# Nanobody variants against a Paenibacillus acyl carrier protein

The surface this nanobody covers on the Paenibacillus acyl carrier protein comprises the N-terminus, an acidic loop and parts of the helices beside them. All structures and binding outcomes here come from computation, not experiment.

Target: MSNTLLAEITAYIVKLTGEEGLEPSDHLFESGLLTSLDVLDMISHLENTYGVELTDEDVDIQQFGTIAGLYELVNQKSGERQRNVGV

Starting nanobody: QVQLVESGGGLVQAGDSLRLACAASGITDDIFYIGWFRQAPGKEREYIARIYWVNGSTYYADSVKGRYTISRDNAKNTAYLQMNSLKPEDTANYYCAAAVSLSRPTSEEEYDYWGQGTQVTVSS

Here is the predicted structure of the unmutated complex.
């Protein structure tokens, strides 16, 4: 059972928070592990690492506030980008 | 397509230990959780343990906490259930299950793939 994208996003969040026991649905902001000061770093990291562009609508606490939400967001944005390029 | 195969069941005496294995095969990249369940004759299936595959975080039901340990071997795509200090009431058919959802599963309805089961019988 290997998922490279999920493992990479998890490792990044562990680096930001210092918390290694995180599961994909754990709340990152409500728990106090991350704050609004981390949001710009998170946006920059996802865009630079995965070649995606994030809008204000993409930065939603329900999706941006969990590892699962970040994973799904990167998959959605990467799939849209690859499909548009292949046309 | 995921296949799960349990093994390691058998007949043991009270106080013995037994290790069950759950081997996963097929398209396993999206399996995030492995759970163990058991069903005694005439009873509903009981959720007894879970492991999050990526970091090894675990859950145990109170009925088995301290006696059972779930673990994983990523190289073999296999989860294990170590059962110590077995009692006659642990007699059941044991099932492993896999969840492809990133949401933490808390009930059998949230598990997507199931093994056929392995029988554990504990005599007094």
């Amino acid at each position: 059972m290997s998922n490279t994208l999920l493992a990479e996003i998890t490792a990044y969040i562990v680096k930001l928070t210092g918390e290694e026991g995180l599961e994909p649905s754990d709340h990152l902001f409500e728990s106090g592990l991350l704050t609004s000061l981390d949001v710009l770093d998170m946006i920059s990291h996802l865009e630079n690492t995965y070649g995606v562009e994030l809008t204000d609508e993409d930065v939603d606490i329900q999706q941006f506030g969990t590892i699962a939400g970040l994973y799904e967001l990167v998959n959605q944005k990467s799939g849209e980008r690859q499909r548009n390029v292949g046309v | 397509q995921v296949q799960l195969v349990e093994s390691g069941g058998g007949l043991v005496q009270a106080g013995d230990s037994l290790r069950l294995a759950c081997a996963a095969s097929g398209i396993t990249d999206d399996i995030f959780y492995i759970g163990w369940f058991r069903q005694a004759p005439g009873k509903e299936r009981e959720y007894i343990a879970r492991i999050y595959w990526v970091n090894g975080s675990t859950y145990y039901a109170d009925s088995v906490k301290g006696r059972y340990t779930i673990s994983r071997d990523n190289a073999k795509n296999t989860a294990y259930l170590q059962m110590n200090s077995l009692k006659p009431e642990d007699t059941a058919n044991y099932y492993c299950a896999a969840a492809v959802s990133l949401s933490r599963p808390t009930s059998e309805e949230e598990y997507d793939y199931w093994g056929q089961g392995t029988q554990v019988t504990v005599s007094s």

Numbering is sequential along each chain, not an antibody scheme. Target residues are labelled as such, and all others belong to the binder. Each variant is built on and compared with the parent, the best design so far.

## 1. I31→V and S57→T

I31 in CDR1 rests against target M1, and S57 in CDR2 against target E23. The predicted binding verdict on this pair is unfavorable, so the parent stays.

T57 still meets target E23, but V31 and T28 lose target M1, and F32 loses target N3. A shorter residue 31 may loosen CDR1, though neither replacement is tested alone.

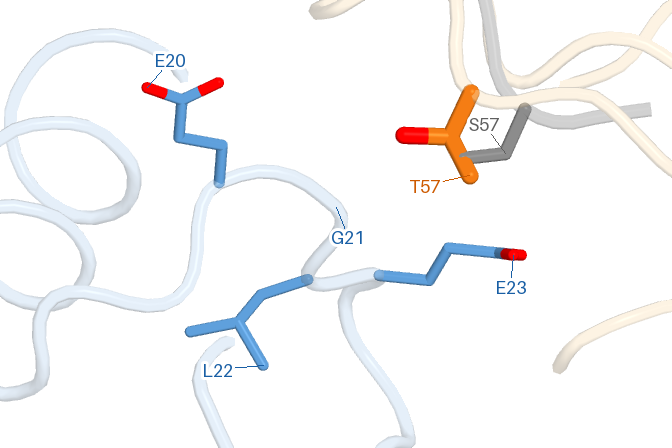
S57→T beside target E20 to E23, with the old side chain gray, the new one orange and target residues blue. Dashes in these pictures mark polar contacts in a single prediction; some don't hold up in repeat predictions, and the text doesn't count them.

## 2. L102→I and S103→Y

In CDR3, L102 packs against target L6, P24, A68 and Y71, while S103 only grazes target S25. Computationally, this variant binds more favorably than the parent and takes its place.

I102 gives up target L6, Y103 reaches target A68, and the R104 backbone hydrogen-bonds to target S25. The added CDR3 contacts may outweigh the loss of hydrogen bonds from W53 and N77 to target M1.

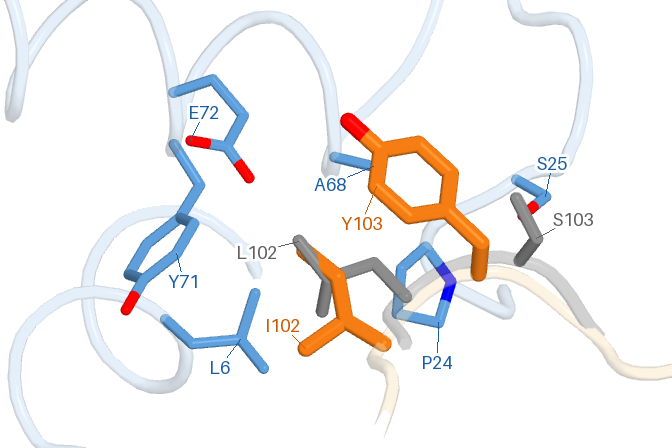
L102→I and S103→Y among target L6, P24, S25, A68, Y71 and E72.

## 3. F32→L and Y52→F

F32 in CDR1 touches target L6, and Y52 in CDR2 lies against target E23 and P24. According to the prediction, the variant binds far worse than the parent, and it is dropped.

L32 keeps target L6, F52 adds it, and R50 gains a salt bridge to target E23. Y33, however, loses its hydrogen bond to that glutamate. That loss or the missing ring at 32 may contribute, but the contacts hardly explain so large a decline.

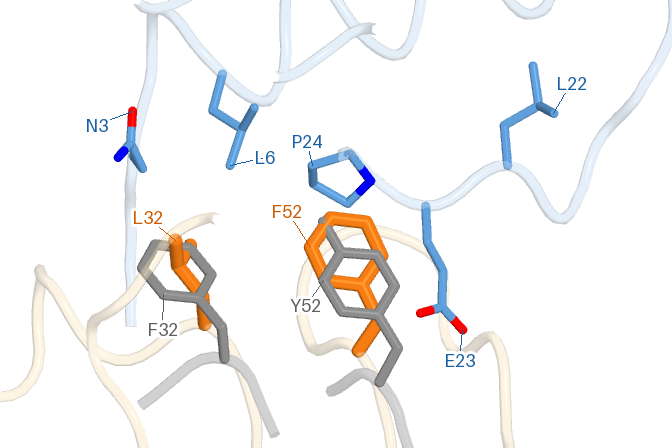
F32→L and Y52→F near target N3, L6, L22, E23 and P24.

## 4. I31→L and W53→N

I31 and the CDR2 residue W53 both lean on target M1. For these replacements the computed verdict is neutral, and the parent is retained.

Neither new residue holds a steady contact, and N55 loses its hydrogen bond to target E20, while Y33 regains packing on target E23. Contact with the terminal methionine from these positions seems dispensable here.

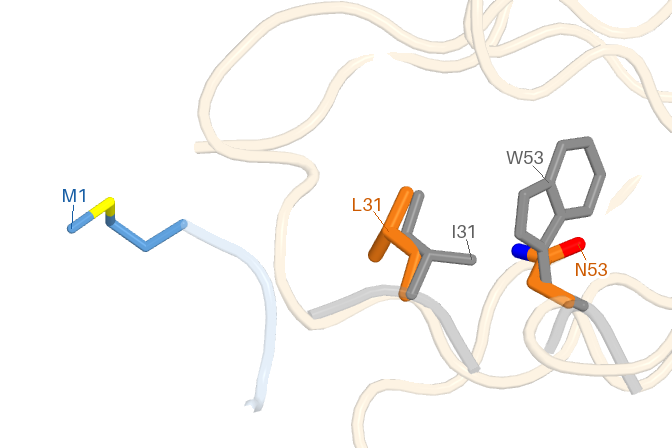
I31→L and W53→N beside target M1.

## 5. Y52→F, W53→V and I102→L

Y52 covers target E23 and P24, W53 meets target M1, and I102 touches target P24, A68 and Y71. In the model, the combination binds more favorably than the parent, and all three replacements carry forward.

The restored L102 adds target L6 and E72, F52 also reaches target L6, and V53 keeps target M1. D30 hydrogen-bonds to target N3, although Y103 leaves target A68. Fuller nonpolar packing around target L6 is a plausible benefit, but no single replacement can claim the credit.

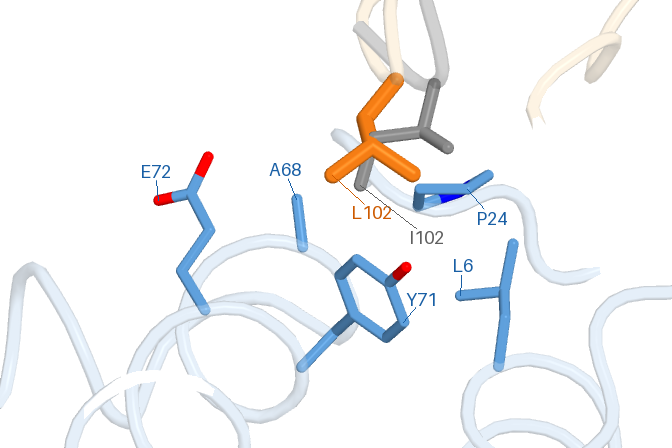
I102→L among target L6, P24, A68, Y71 and E72.

## 6. F32→L and Y33→H

F32 contacts target N3 and L6, while its neighbor Y33 both packs against and hydrogen-bonds to target E23. The prediction has this variant binding worse, so the parent stands.

H33 preserves the hydrogen bond without the packing, and L32 retains only target L6. D30 loses its bond to target N3, and F52 leaves target L6. Two smaller side chains probably fill this part of the interface less well.

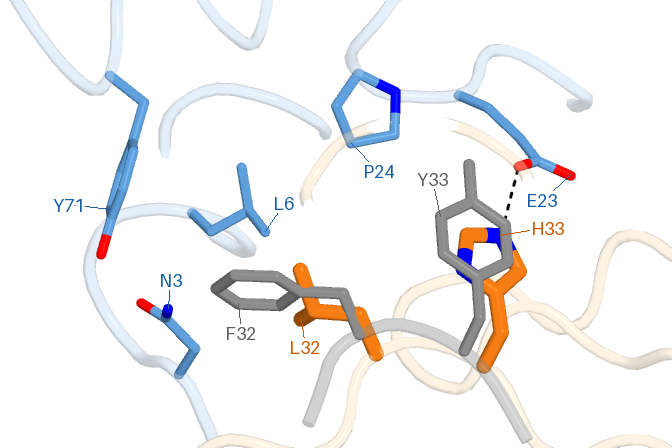
F32→L and Y33→H near target N3, L6, E23, P24 and Y71.

## 7. D29→L

D29 in CDR1 sits against target S2. With leucine here, the modelled verdict is unfavorable, and aspartate stays.

L29 still touches target S2 and gains a backbone hydrogen bond to target N3, but D30 loses its bond to that residue and framework N77 loses target M1. Leucine may be poorly suited to such polar neighbors.

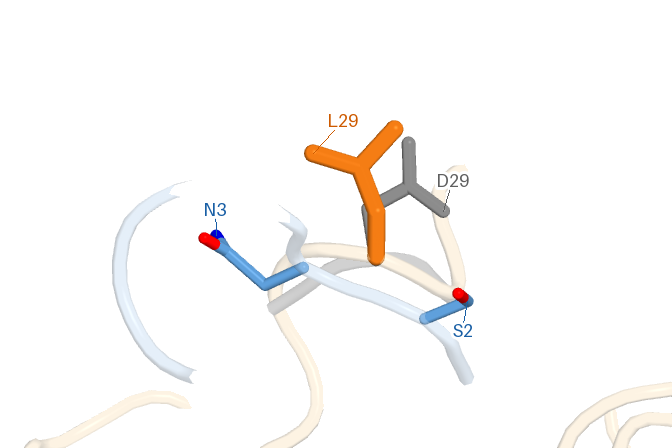
D29→L beside target S2 and N3.

## 8. Y33→R and S57→L

In this parent, Y33 and S57 each hydrogen-bond to target E23 and pack against it. Computed binding is far less favorable for the variant, which is discarded.

The model finds no reliable binding arrangement, so new contacts cannot be read. Arginine could in principle pair with glutamate, but charge may not substitute for the ring's fit, and leucine cannot supply serine's hydrogen bond.

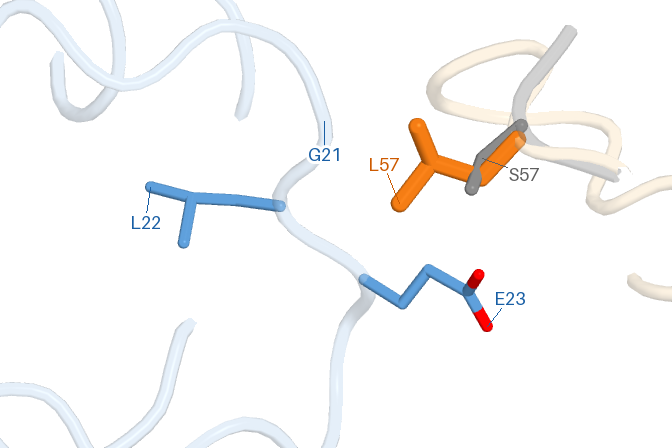
S57→L near target G21, L22 and E23, with the variant laid onto the parent's pose.

## 9. Y33→R, F52→Y and V54→P

Y33 engages target E23, F52 spans target L6, E23 and P24, and V54 in CDR2 rests on target L6, A7 and T10. The variant is predicted to bind far worse, leaving the parent in place.

Its placement on the target is uncertain. Tyrosine served at 52 in earlier parents, so suspicion falls more on the arginine or on proline, which could distort CDR2.

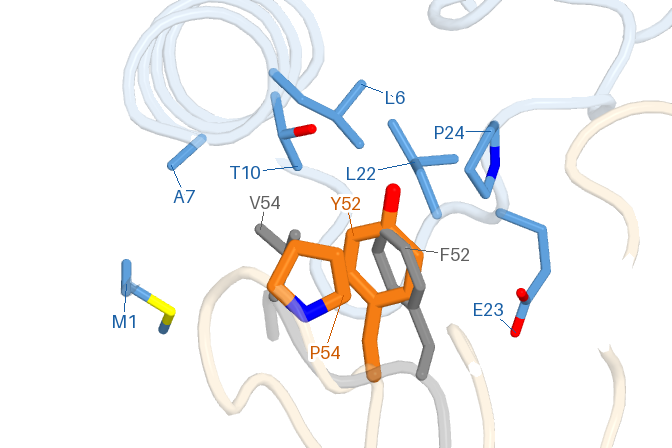
F52→Y and V54→P near target M1, L6, A7, T10 and L22 to P24.

## 10. L102→R

L102 nestles among target L6, P24, A68, Y71 and E72. The predicted verdict on arginine is strongly unfavorable, and leucine is kept.

No dependable pose emerges. Despite the nearby target E72, this patch is mostly nonpolar and probably cannot accommodate a long, charged side chain.

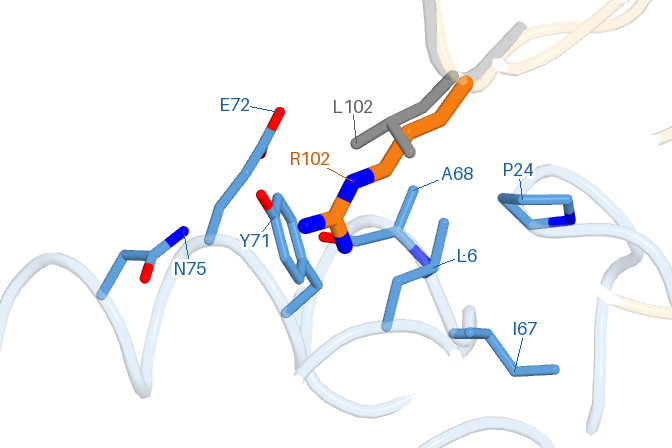
L102→R, laid onto the parent's pose, among target L6, P24, I67, A68, Y71, E72 and N75.

## 11. V54→N, N55→Y and L102→N

V54 touches target L6, A7 and T10, N55 hydrogen-bonds to the backbone of target E20 and L22, and L102 occupies the patch between target L6 and Y71. Computationally, the variant binds much less favorably than the parent and is set aside.

The complex is too uncertain to assign contacts. Two nonpolar side chains become polar and a small hydrogen-bonding amide becomes a bulky ring, and any of these could be responsible.

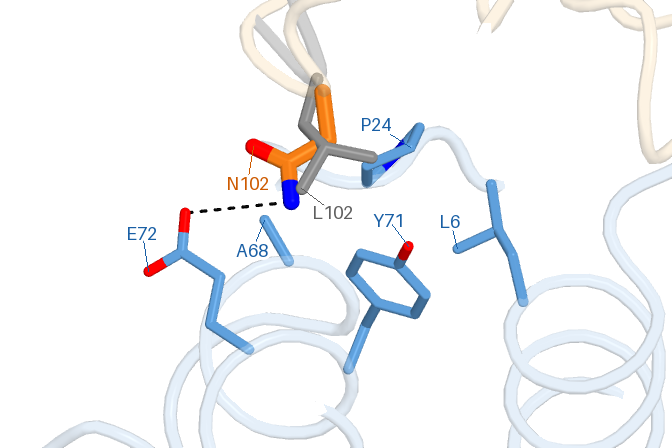
L102→N among target L6, P24, A68, Y71 and E72.

## 12. F52→A

The F52 ring lies across target L6, E23 and P24. According to the prediction, the alanine variant binds better, and it becomes the parent.

A52 touches only target E23, while V54 now reaches target P24 and framework R72 meets target M1. Several CDR1 contacts go, including the D30 hydrogen bond to target N3. Removing the ring may let CDR2 settle closer, so a side chain with many contacts is not necessarily helping.

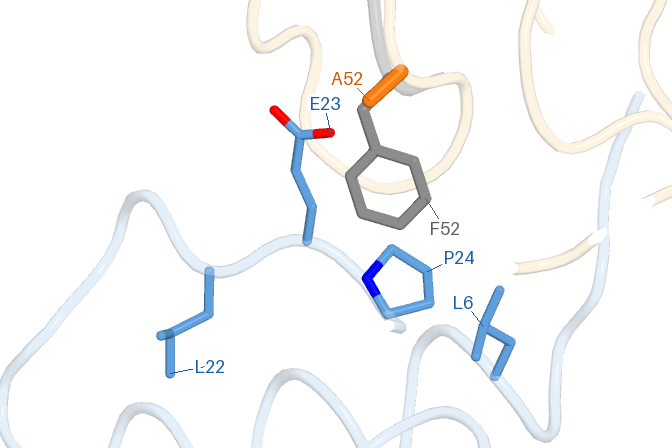
F52→A near target L6, L22, E23 and P24.

## 13. N55→K

N55 hydrogen-bonds to the backbone of target L22. For lysine, the computed verdict is strongly unfavorable, so asparagine remains.

The model cannot place this variant with confidence. Although the target loop is acidic, a short amide positioned for its backbone seems to suit it better than a long, flexible cation.

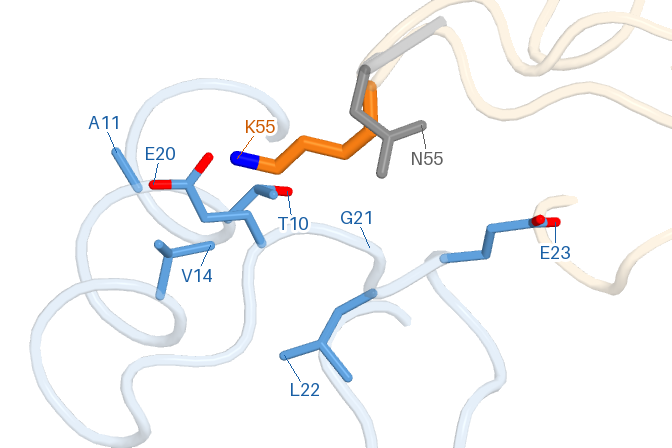
N55→K, laid onto the parent's pose, near target T10, A11, V14 and E20 to E23.

## 14. Y33→R, A52→L and S57→T

Y33, A52 and S57 all contact target E23, with Y33 also hydrogen-bonding to it. Modelled binding is far less favorable than the parent's, and nothing carries forward.

No trustworthy pose results. Changing three neighbors of the glutamate together may spoil its fit. Y33→R recurs in variants that fare this poorly, but always with other replacements.

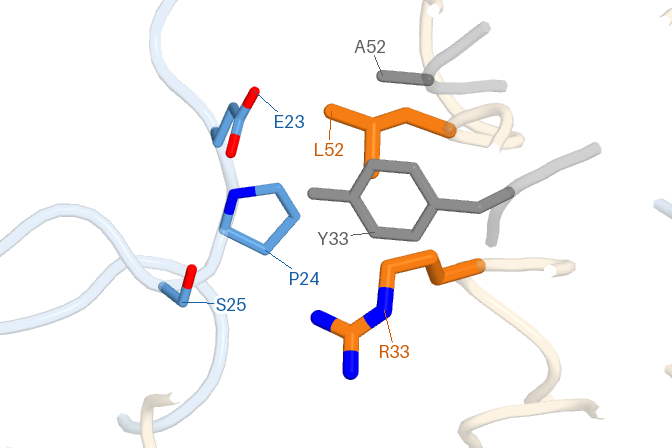
Y33→R and A52→L near target E23, P24 and S25.

## 15. D30→N

D30 now only brushes target N3 and Y71. The asparagine variant is predicted to bind about as well as the parent, which is retained.

N30 makes the same glancing contacts, suggesting that the charge at this peripheral position matters little.

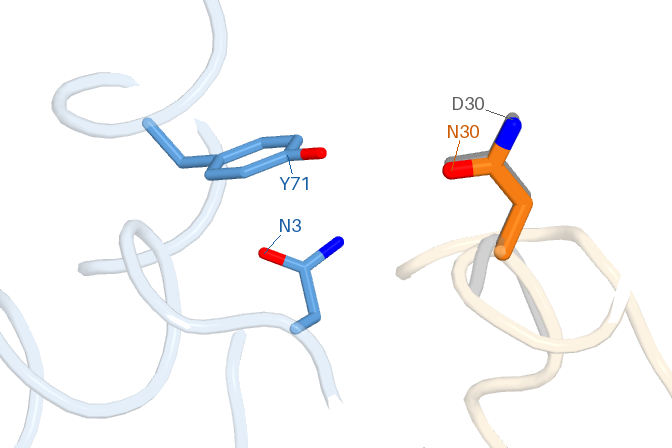
D30→N beside target N3 and Y71.

## 16. D30→E and F32→L

D30 skims target N3 and Y71, while F32 packs against target L6 and Y71. The predicted verdict on the pair is strongly unfavorable, and the parent stays.

E30 finds no stable partner, and L32 scarcely reaches target L6. D29, Y33 and V54 also lose contacts. Every variant with F32→L fares worse, which suggests the ring supports this region, although the replacement is never isolated.

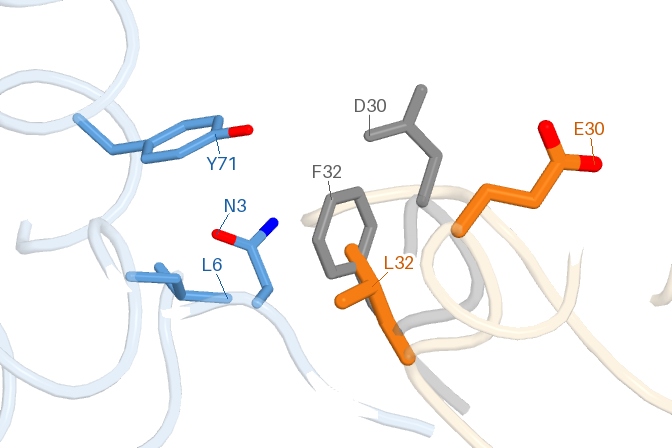
D30→E and F32→L near target N3, L6 and Y71.

## 17. T28→V, D30→I and S57→Y

T28 in CDR1 touches target M1, D30 lightly meets target N3 and Y71, and S57 adjoins target E23. Computationally, this variant binds far less favorably than the parent and is not kept.

Its binding geometry is unresolved. Tyrosine might crowd the acidic loop, or the two nonpolar replacements might unsettle CDR1.

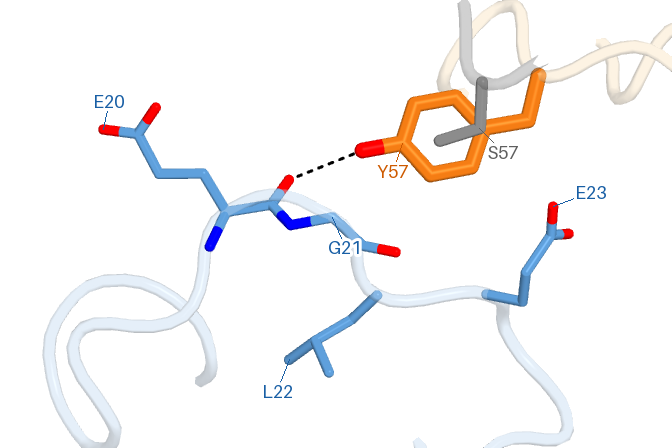
S57→Y beside target E20 to E23.

## What this target wants from a binder

The best design overall is variant 12, which differs from the start by Y52→A, W53→V and S103→Y. It is predicted to bind far better than the starting nanobody, with a confidently modelled interface.

Final nanobody: QVQLVESGGGLVQAGDSLRLACAASGITDDIFYIGWFRQAPGKEREYIARIAVVNGSTYYADSVKGRYTISRDNAKNTAYLQMNSLKPEDTANYYCAAAVSLYRPTSEEEYDYWGQGTQVTVSS

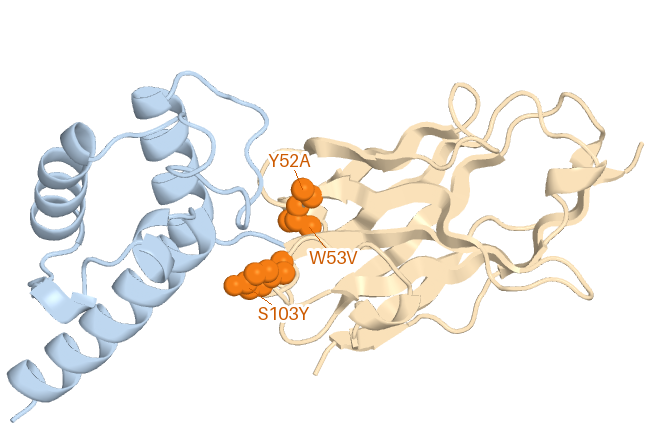
The final complex, with the target pale blue, the binder pale orange and side chains that differ from the start as orange spheres.

The predictions favor a nonpolar center. L102 fills the patch around target L6, P24, A68 and Y71, with aromatic F32 and compact V54 also meeting target L6. Isoleucine appears workable at 102, whereas arginine is strongly disfavored. Alanine is preferred to phenylalanine at 52.

At the acidic loop, the favored arrangement has Y33 hydrogen-bonded to target E23, small S57 alongside, N55 bonded to the backbone of target L22, and R104 forming salt bridges with target E23 and D26. Y103 lies against target S25. Target M1 is surrounded by CDR1, V53 and framework R72, N74 and N77, although some of its contacts appear expendable. Position 29 prefers aspartate to leucine, and 30 accepts aspartate or asparagine.

The predictions argue against adding positive charge simply because the target is acidic, as lysine at 55 and arginine at 102 show. On less direct evidence from combined replacements, they also discourage losing F32 or Y33 and enlarging S57.